The target is a protein-tyrosine-phosphatase-like N-terminal domain-containing protein from Microbacterium.

Target sequence: MPHRTPEETVSIEEIAERLRPRFPEVPEETVRSVVEDSFDELHDAHVRDFVAVLVEKQAKKRLKAL

Starting antibody Fv, numbered sequentially along each chain: VH: QVQLVQSGAEVKKPGSSVKVSCKASGYTSSKYYLHWVRQAPGQGLEWMGIIYVKLGLDYYNQRFKGRVTITADESTSTAYMELSSLRSEDTAVYYCARDGPSGVAIAYWGQGTLVTVSS VL: DIVMTQTPLSLSVTPGQPASISCRSSQSLLRSNGENSFHWYLQKPGQSPQLLIYKVSNRASGVPDRFSGSGSGTDFTLKISRVEAEDVGVYYCMQVLNAPITFGQGTKLEIK

Structure prediction before any mutation:
């Protein structure tokens, strides 16, 4: 099971908050779920420096496709 | 031993595109990041972008405004960087680089590929 | 973008003497886990850059123990206790806390 650090948990919340106003038609819980799923796909990357920026890009792309 | 071997030098005209390849060896996993970094003659290092090879997730330095595309082909262990709408200021040595085992974002570097853009 | 500022930009050292290179970031590079997202590279003449010191103070494989790194937050230092001829080249600091990754301007080390 993926294990998130406290820093990564904060990053998920910050990303979801940044994306929410760009997708007002999408329920808040859906925005958060898309961010969380995108984050969990990177669970096996041992270098964590870029996870947040890649997650935000991927989540934005997925939200646009809804 | 991790090795990154890049394609040979190129001479291009302004307005054209260049695609540089980077073949990785010494690793069997796709769970790594590959970066592209360039160095204009006599100048410092400029980061262009990154790809997480396993998922094909890419991200770019915004100063390139969509002119850069980074891709990877897992079956050949080869990554590519394409730079379009070339200008004379794009003349540089282009390096691929990847992460290392101690969680270091950039640890191994290719030999560099000189791209010369001249009219 | 995080700006990385190196001093000096050029350094001429008598063999056997110490050398010190400073790098200052425009923002703290300290993560909540206590690590700084900061590394040093050496580019020897005619070569690609090579990793020298990672995460502030850890020597990369094959790097002699005369190289040491220190610092935290915004101020970082690379020291060479006794400079040798093979140490010539350009030293770069780099941050990976935020995209885009940014490097210092480089410090050219020469033997006088």
């Amino acid at each position: 099971m993926p294990h998130r650090t406290p820093e990564e948990t904060v990053s998920i919340e910050e990303i979801a908050e940044r994306l929410r106003p760009r997708f007002p038609e999408v329920p808040e819980e859906t925005v958060r779920s898309v961010v969380e799923d995108s984050f969990d796909e990177l669970h096996d990357a041992h270098v964590r420096d870029f996870v947040a920026v890649l997650v935000e890009k991927q989540a934005k792309k997925r939200l646009k496709a809804l | 031993q991790v090795q990154l071997v890049q394609s040979g030098a190129e001479v291009k005209k302004p307005g054209s595109s260049v695609k540089v390849s980077c073949k990785a060896s010494g690793y069997t996993s796709s769970k790594y990041y590959l970066h592209w970094v360039r160095q204009a003659p006599g100048q410092g290092l400029e980061w262009m972008g990154i790809i997480y090879v396993k998922l094909g997730l890419d991200y770019y330095n915004q100063r390139f405004k969509g002119r850069v595309t980074i891709t990877a082909d897992e079956s050949t262990s080869t990554a590519y960087m394409e730079l379009s709408s070339l200008r004379s200021e794009d003349t540089a040595v282009y390096y691929c680089a990847r992460d290392g085992p101690s969680g270091v974002a950039i640890a191994y570097w290719g030999q560099g590929t000189l791209v010369t853009v001249s009219s | 973008d995080i700006v990385m500022t190196q001093t000096p930009l050029s350094l001429s050292v008598t063999p056997g003497q110490p050398a010190s290179i400073s790098c200052r970031s425009s923002q703290s590079l300290l993560r909540s886990n206590g690590e700084n997202s900061f590394h040093w590279y050496l580019q020897k003449p005619g070569q690609s850059p090579q990793l020298l010191i990672y995460k502030v103070s850890n020597r990369a494989s094959g790097v002699p123990d005369r190289f040491s790194g220190s610092g935290s937050g915004t101020d970082f230092t690379l020291k060479i206790s006794r400079v040798e001829a093979e140490d010539v080249g350009v030293y770069y600091c780099m941050q990976v806390l935020n995209a885009p990754i940014t490097f210092g301007q480089g410090t050219k080390l020469e033997i006088k």

All structures and binding effects here are computed, and none has been tested by experiment.

## Mutant 1: Both CDR3 loops

The first swaps are heavy G100D, heavy A105S and light V96R. Both heavy residues only graze the target, while the valine rests against target D49 and F50.

Predicted binding is about the same, so the starting design remains the running best. The arginine forms a salt bridge with target D49 but leaves F50, and the antibody shifts, separating heavy K31 from target D44. The gains and losses may simply cancel.

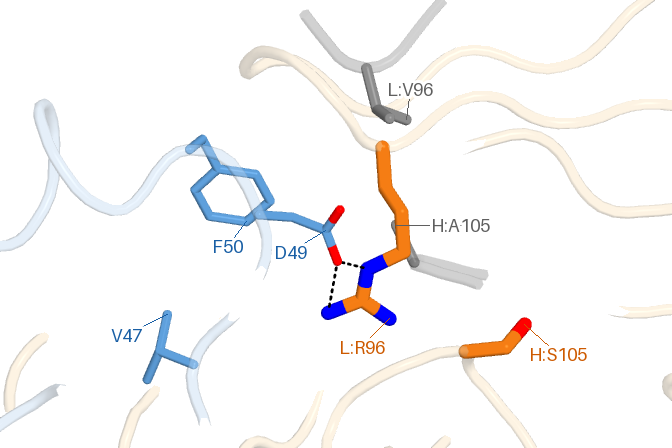
Light V96R and heavy A105S, with old side chains in gray, new ones in orange, and target V47, D49 and F50 in blue. These views use one predicted model apiece and draw its polar contacts as dashes; the text follows the consensus of the predictions, so the two can differ.

## Mutant 2: Three aromatic rings

Heavy G100W and light S32Y enlarge residues that hardly reach the target, and light I101F replaces a contact with target F50.

This mutant is predicted to bind more weakly. Neither the tryptophan nor the phenylalanine finds a steady partner, and heavy Y33 loses its hydrogen bond to the backbone of target V47. The added bulk may fit poorly here.

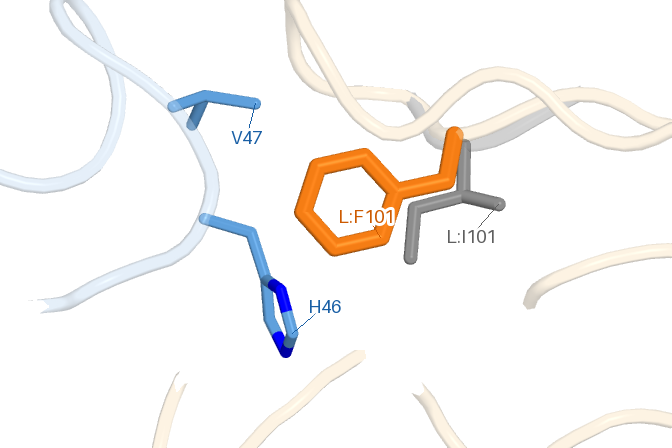
Light I101F with target H46 and V47, the old binder overlaid on the new pose.

## Mutant 3: Arginine in CDR-H2

Heavy Y52R changes a tyrosine that lies against target L42 and A45 and hydrogen-bonds to D44. Light S32N and L97Y alter marginal contacts.

By the model, binding becomes less likely. No reliable pose emerges, so the new contacts are unknown. A flexible, charged arginine may be a poor substitute for a ring covering nonpolar surface.

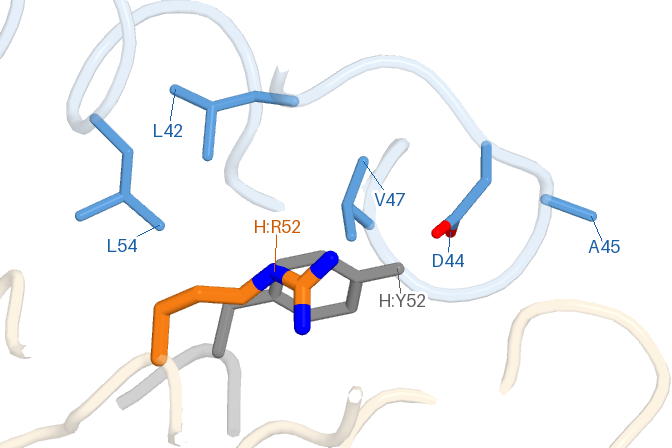
Heavy Y52R with target L42, D44 and A45.

## Mutant 4: Longer heavy side chains

Heavy D58E lengthens the acid paired with target K57. Heavy G103Y and A105N enlarge two residues that brush target V47 and its neighbors.

The prediction is essentially unchanged, and the swaps are dropped. The glutamate keeps the salt bridge, the tyrosine meets target D44 and H46, and the asparagine hydrogen-bonds to the backbone of target A45. However, heavy K31 loses target D44 and heavy Y33 loses its bond to target V47, which probably offsets the gains.

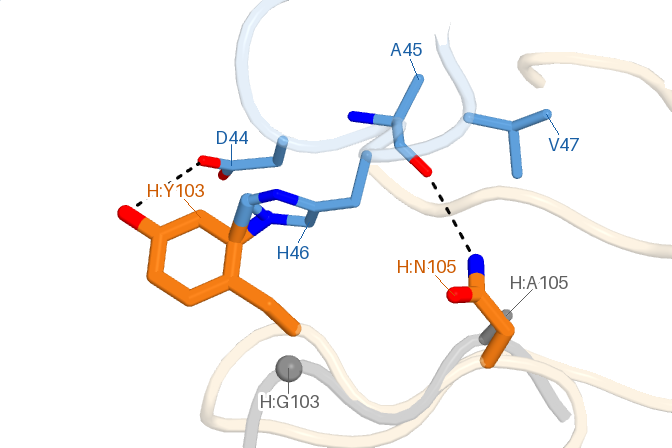
Heavy G103Y and A105N with target D44, A45 and H46, the old binder overlaid on the new pose.

## Mutant 5: A shift in charge

Heavy K31L and light R31D replace two positive residues, the first paired with target D44, the second with target E7 and D49. Heavy Y59E changes a ring that touches target V53.

Predicted binding is far weaker, and the model cannot place the antibody with confidence. All three swaps make it more negative opposite an acid-rich surface, so repulsion is a plausible cause.

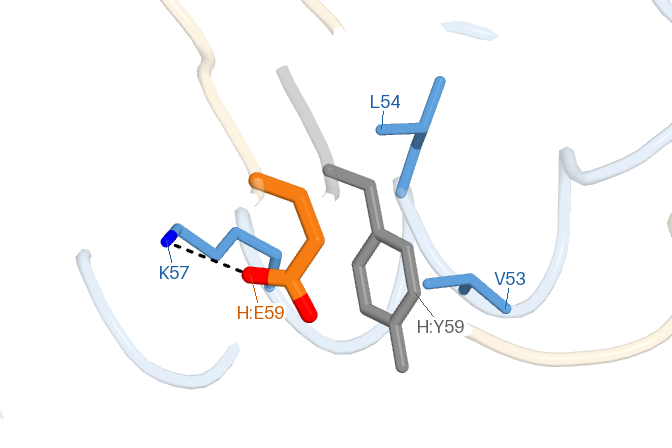
Heavy Y59E with target V53, L54 and K57.

## Mutant 6: Two amides and an isoleucine

Heavy Y33 contacts target A45, V47, F50 and L54 and hydrogen-bonds to the V47 backbone. Heavy Y33N replaces it, alongside heavy P101I near target H46 and light R31Q at the salt bridges to target E7 and D49.

The model rates this mutant less likely to bind and offers no dependable pose. Asparagine is probably too small to cover the tyrosine's patch, though losing the arginine could matter as much.

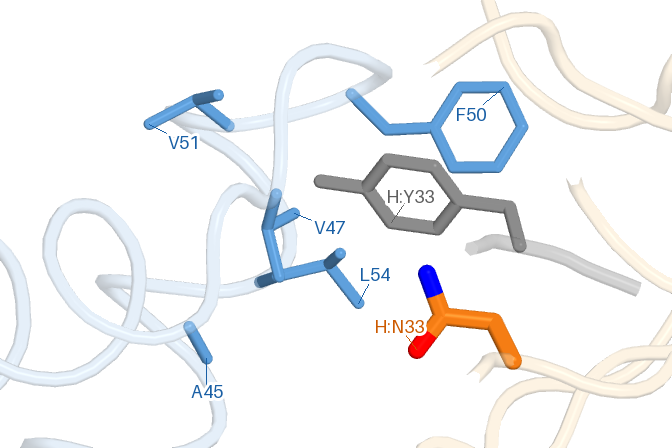
Heavy Y33N with target A45, V47, F50 and L54.

## Mutant 7: CDR-H2 and CDR-L1

Heavy L57W enlarges a leucine lying against target L42, L54 and Q58. Light S32Q and N33D change a serine that grazes target E7 and an asparagine with no steady partner.

The mutant is predicted to bind more tightly and becomes the running best. The tryptophan keeps the leucine's contacts and adds target S38, E41 and V55. The glutamine settles against target E7, although the aspartate puts a like charge nearby. Broader coverage of the helical surface seems the likeliest benefit, but no swap is tested alone.

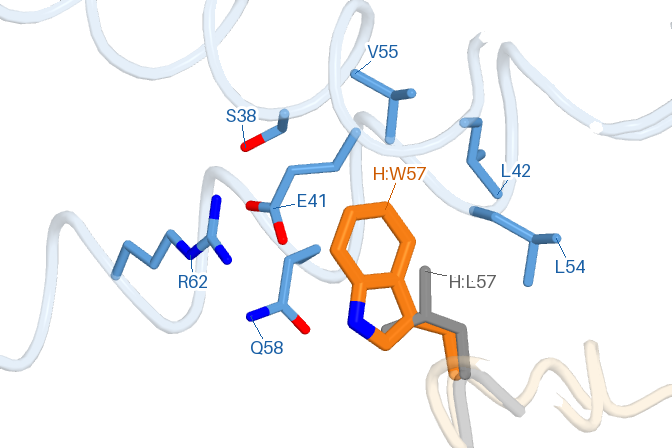
Heavy L57W with target S38, E41, L42, L54, V55 and Q58.

## Mutant 8: Around target V47

Heavy Y33P and D99F replace two residues that touch target V47, while light R31Q takes the positive charge away from target E7 and D49.

Binding is much less likely by the model, with no trustworthy pose to inspect. Proline lacks tyrosine's aromatic ring and hydroxyl and may distort the loop, but any of the three swaps could contribute.

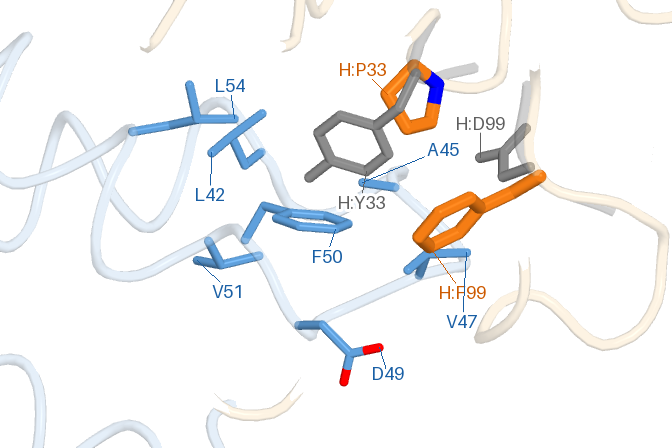
Heavy Y33P and D99F overlaid on the earlier pose, with target A45, V47, D49 and F50.

## Mutant 9: Two aspartates and a glycine

Heavy D99M changes a contact with target V47, and heavy G103K adds a side chain at the edge of that patch. Light D33T removes the negative charge beside target E7.

The result is far weaker predicted binding. The threonine does rest against target E7, but the methionine has no steady contact and the lysine only skims target V47. Heavy Y33 and Y52 both lose hydrogen bonds to the target, suggesting that the CDR-H3 swaps unsettle neighboring loops.

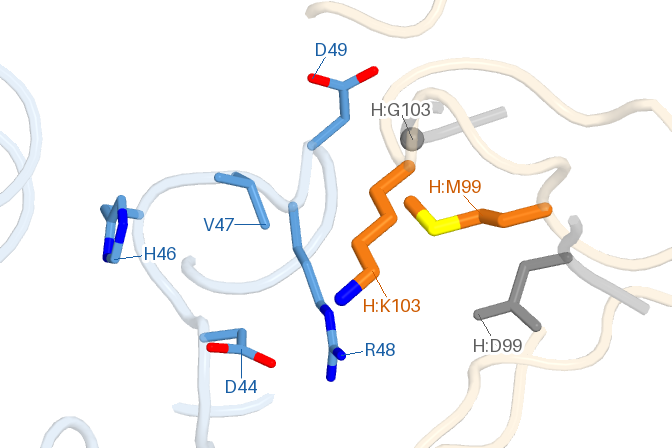
Heavy G103K and D99M with target H46, V47, R48 and D49.

## Mutant 10: Proline, leucine and tyrosine

Heavy Y33P again replaces the tyrosine on target V47 and F50, and heavy W57L restores leucine beside target L42 and L54. Light L97Y alters a residue with no steady contact.

This combination is predicted to bind much more weakly, and its pose is uncertain. Removing two large rings probably strips away too much contact surface.

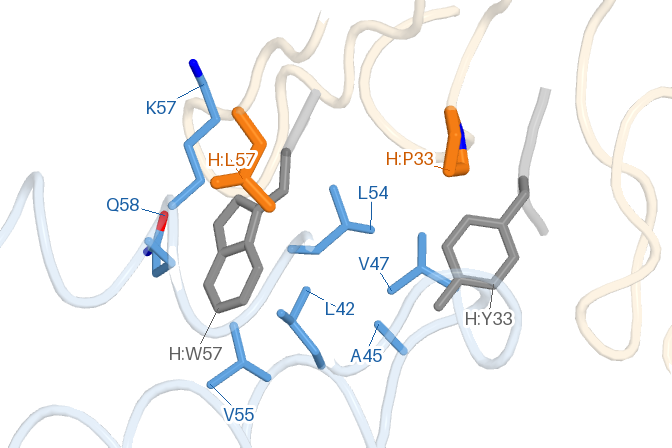
Heavy W57L and Y33P with target L42, V47, L54 and Q58.

## Mutant 11: Two leucines and an arginine

Heavy W57L shrinks the ring spanning the target's helices, this time with light F38L, which has no steady target partner, and light V96R, at target D49 and F50.

The model finds binding far less likely. The leucine does not reach target S38, E41 or V55, and in a shifted pose both the arginine and heavy Y33 miss target F50. Reduced coverage of both patches may outweigh a few new light-chain contacts.

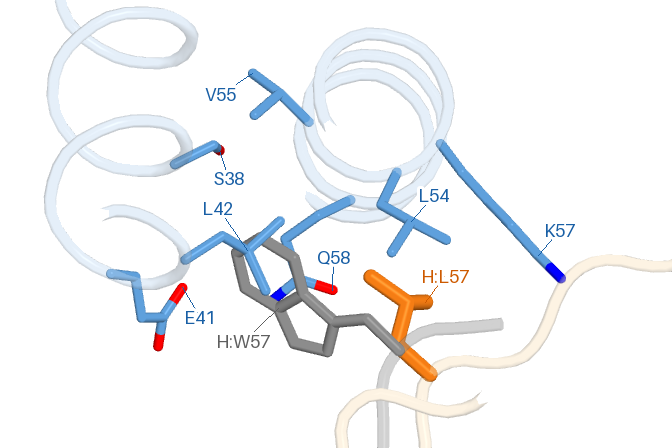
Heavy W57L with target S38, E41, L42, L54 and V55.

## Mutant 12: Changes in size and polarity

Heavy I50W enlarges a contact with target F50, and heavy L55T shortens one with target E41 and L42. Light S37D changes a serine that brushes target D49.

Predicted binding is much weaker. Without a reliable pose the cause is a guess, but the tryptophan may crowd target F50 and the aspartate may repel target D49.

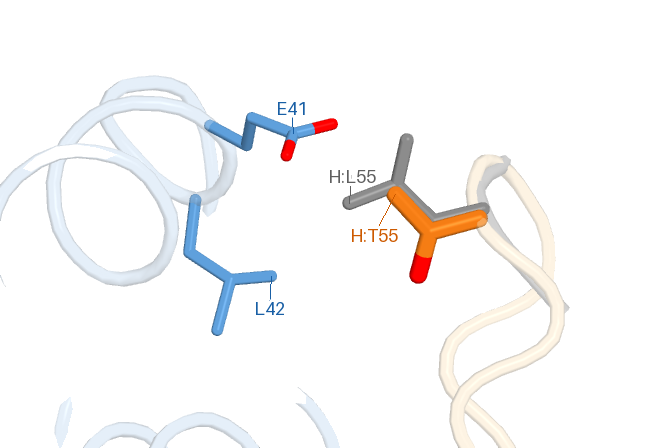
Heavy L55T overlaid on the earlier pose, with target E41 and L42.

## Mutant 13: Two reversions and a tyrosine

Heavy W57L and light Q32S restore the starting residues at the helical patch and at target E7, respectively. Heavy V104Y enlarges a residue that skims target V47.

The mutant is predicted to bind more weakly. The serine hydrogen-bonds to target E7, but the tyrosine makes only glancing contacts, the leucine covers less surface and the pose shifts. Every return to leucine has now fared worse, which supports a role for heavy W57 without isolating it.

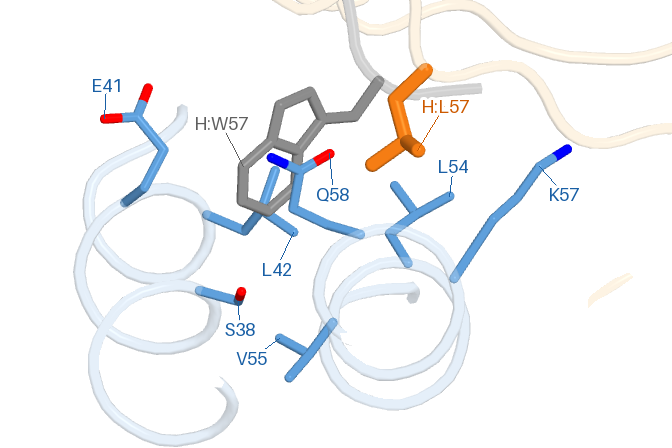
Heavy W57L with target L42, L54, K57 and Q58.

## Mutant 14: Two CDR3 prolines

Heavy P101D, light L97Y and light P100Q all replace residues with no steady hold on the target.

By the model, this mutant is more likely to bind, and it takes over as the running best. The aspartate just reaches target H46, while the two light residues still make no lasting contact. Elsewhere, heavy W47 and light A99 meet target F50 as heavy A105 leaves it, and heavy Y33 loses its hydrogen bond. The new side chains' contacts do not explain the gain; replacing the prolines may let the loops settle differently.

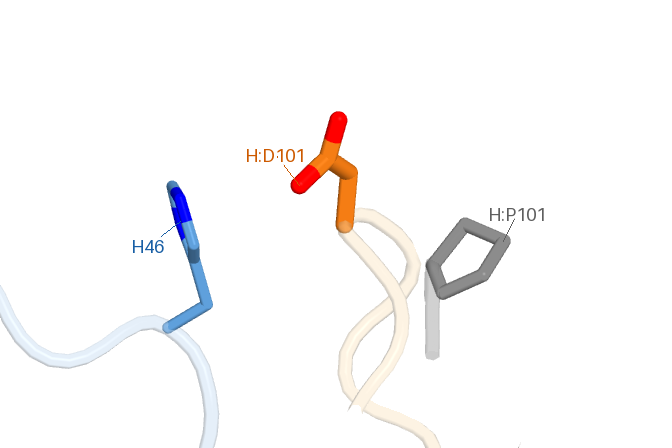
Heavy P101D with target H46.

## Mutant 15: CDR-H1 and CDR-H3

Heavy H35F replaces a histidine against target F50. It comes with heavy L34I, at a position without steady contact, and heavy G100D, where glycine grazes target H46 and V47.

Tighter binding is predicted, and all three swaps join the running best. The phenylalanine stays on target F50 and the aspartate only brushes target H46. Heavy Y33 leaves target F50 but regains its bond to V47, heavy D101 closes on target H46, and heavy K31 loses its salt bridge. A nonpolar ring may suit target F50 better than histidine, though the credit could be shared.

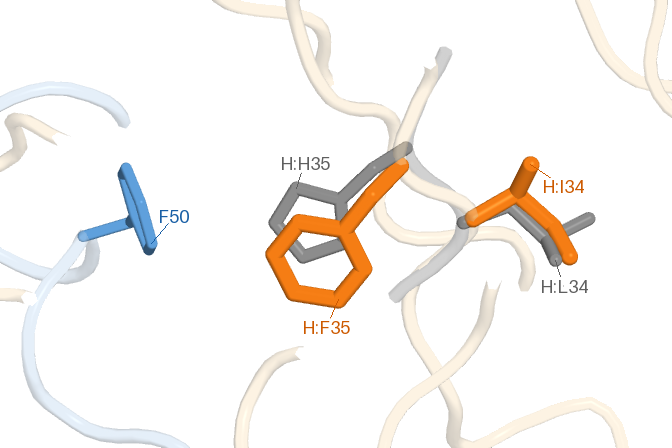
Heavy H35F and L34I with target F50.

## Mutant 16: Three heavy-chain contacts

Heavy I50Q changes a contact with target F50 and L54, heavy L55W one with target E41 and L42, and heavy D99Y one with target V47.

This mutant is far less likely to bind, by the model, and has no convincing pose. Glutamine may be too polar for its hydrophobic neighbors, and the two rings may not fit.

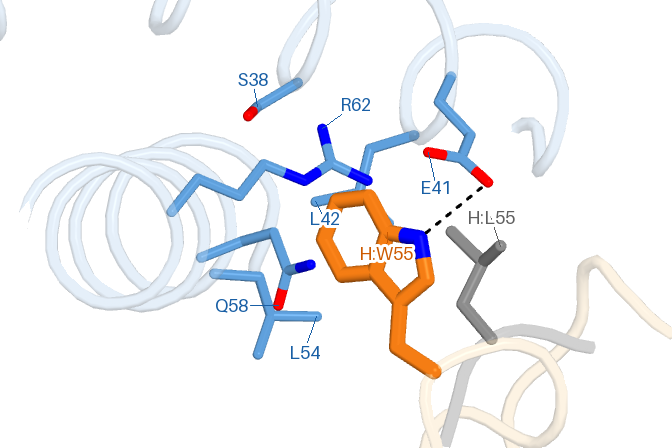
Heavy L55W with target S38, E41 and L42.

## What the target wants

The overall best is mutant 15, predicted to bind far more tightly than the start, with a confidently modeled interface. It carries heavy L34I, H35F, L57W, G100D and P101D, plus light S32Q, N33D, L97Y and P100Q.

Final sequence: VH: QVQLVQSGAEVKKPGSSVKVSCKASGYTSSKYYIFWVRQAPGQGLEWMGIIYVKLGWDYYNQRFKGRVTITADESTSTAYMELSSLRSEDTAVYYCARDDDSGVAIAYWGQGTLVTVSS VL: DIVMTQTPLSLSVTPGQPASISCRSSQSLLRQDGENSFHWYLQKPGQSPQLLIYKVSNRASGVPDRFSGSGSGTDFTLKISRVEAEDVGVYYCMQVYNAQITFGQGTKLEIK

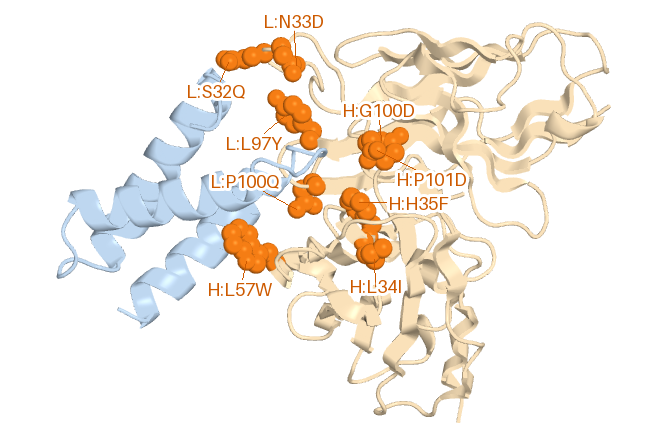
The final complex, with the target in pale blue, the binder in pale orange and the changed side chains as orange spheres.

The predictions favor broad, well-fitted cover for the target's hydrophobic residues. Target F50 sits among aromatic and aliphatic side chains: heavy F35, W47, I50 and Y59, and light V96, A99 and I101. The helical surface around target L42 and L54 suits a large ring at heavy 57, with leucine beside it at heavy 55. Tyrosines at heavy 33 and 52 combine nonpolar contact with hydrogen bonds to target V47 and D44.

Around that core, the favored designs match charges: heavy K54 with target D44, heavy D58 with target K57, and light R31 with target D49. They also keep heavy D99 against target V47.

Because the swaps come in groups, the cautions are inferences. The predictions argue against removing the rings at heavy 33, 52 or 57, replacing heavy D99 or light R31, and putting bulky or polar residues at heavy 50. They favor keeping those contacts and exploring the loop positions around them, since a new salt bridge or hydrogen bond may buy nothing if it displaces an existing one.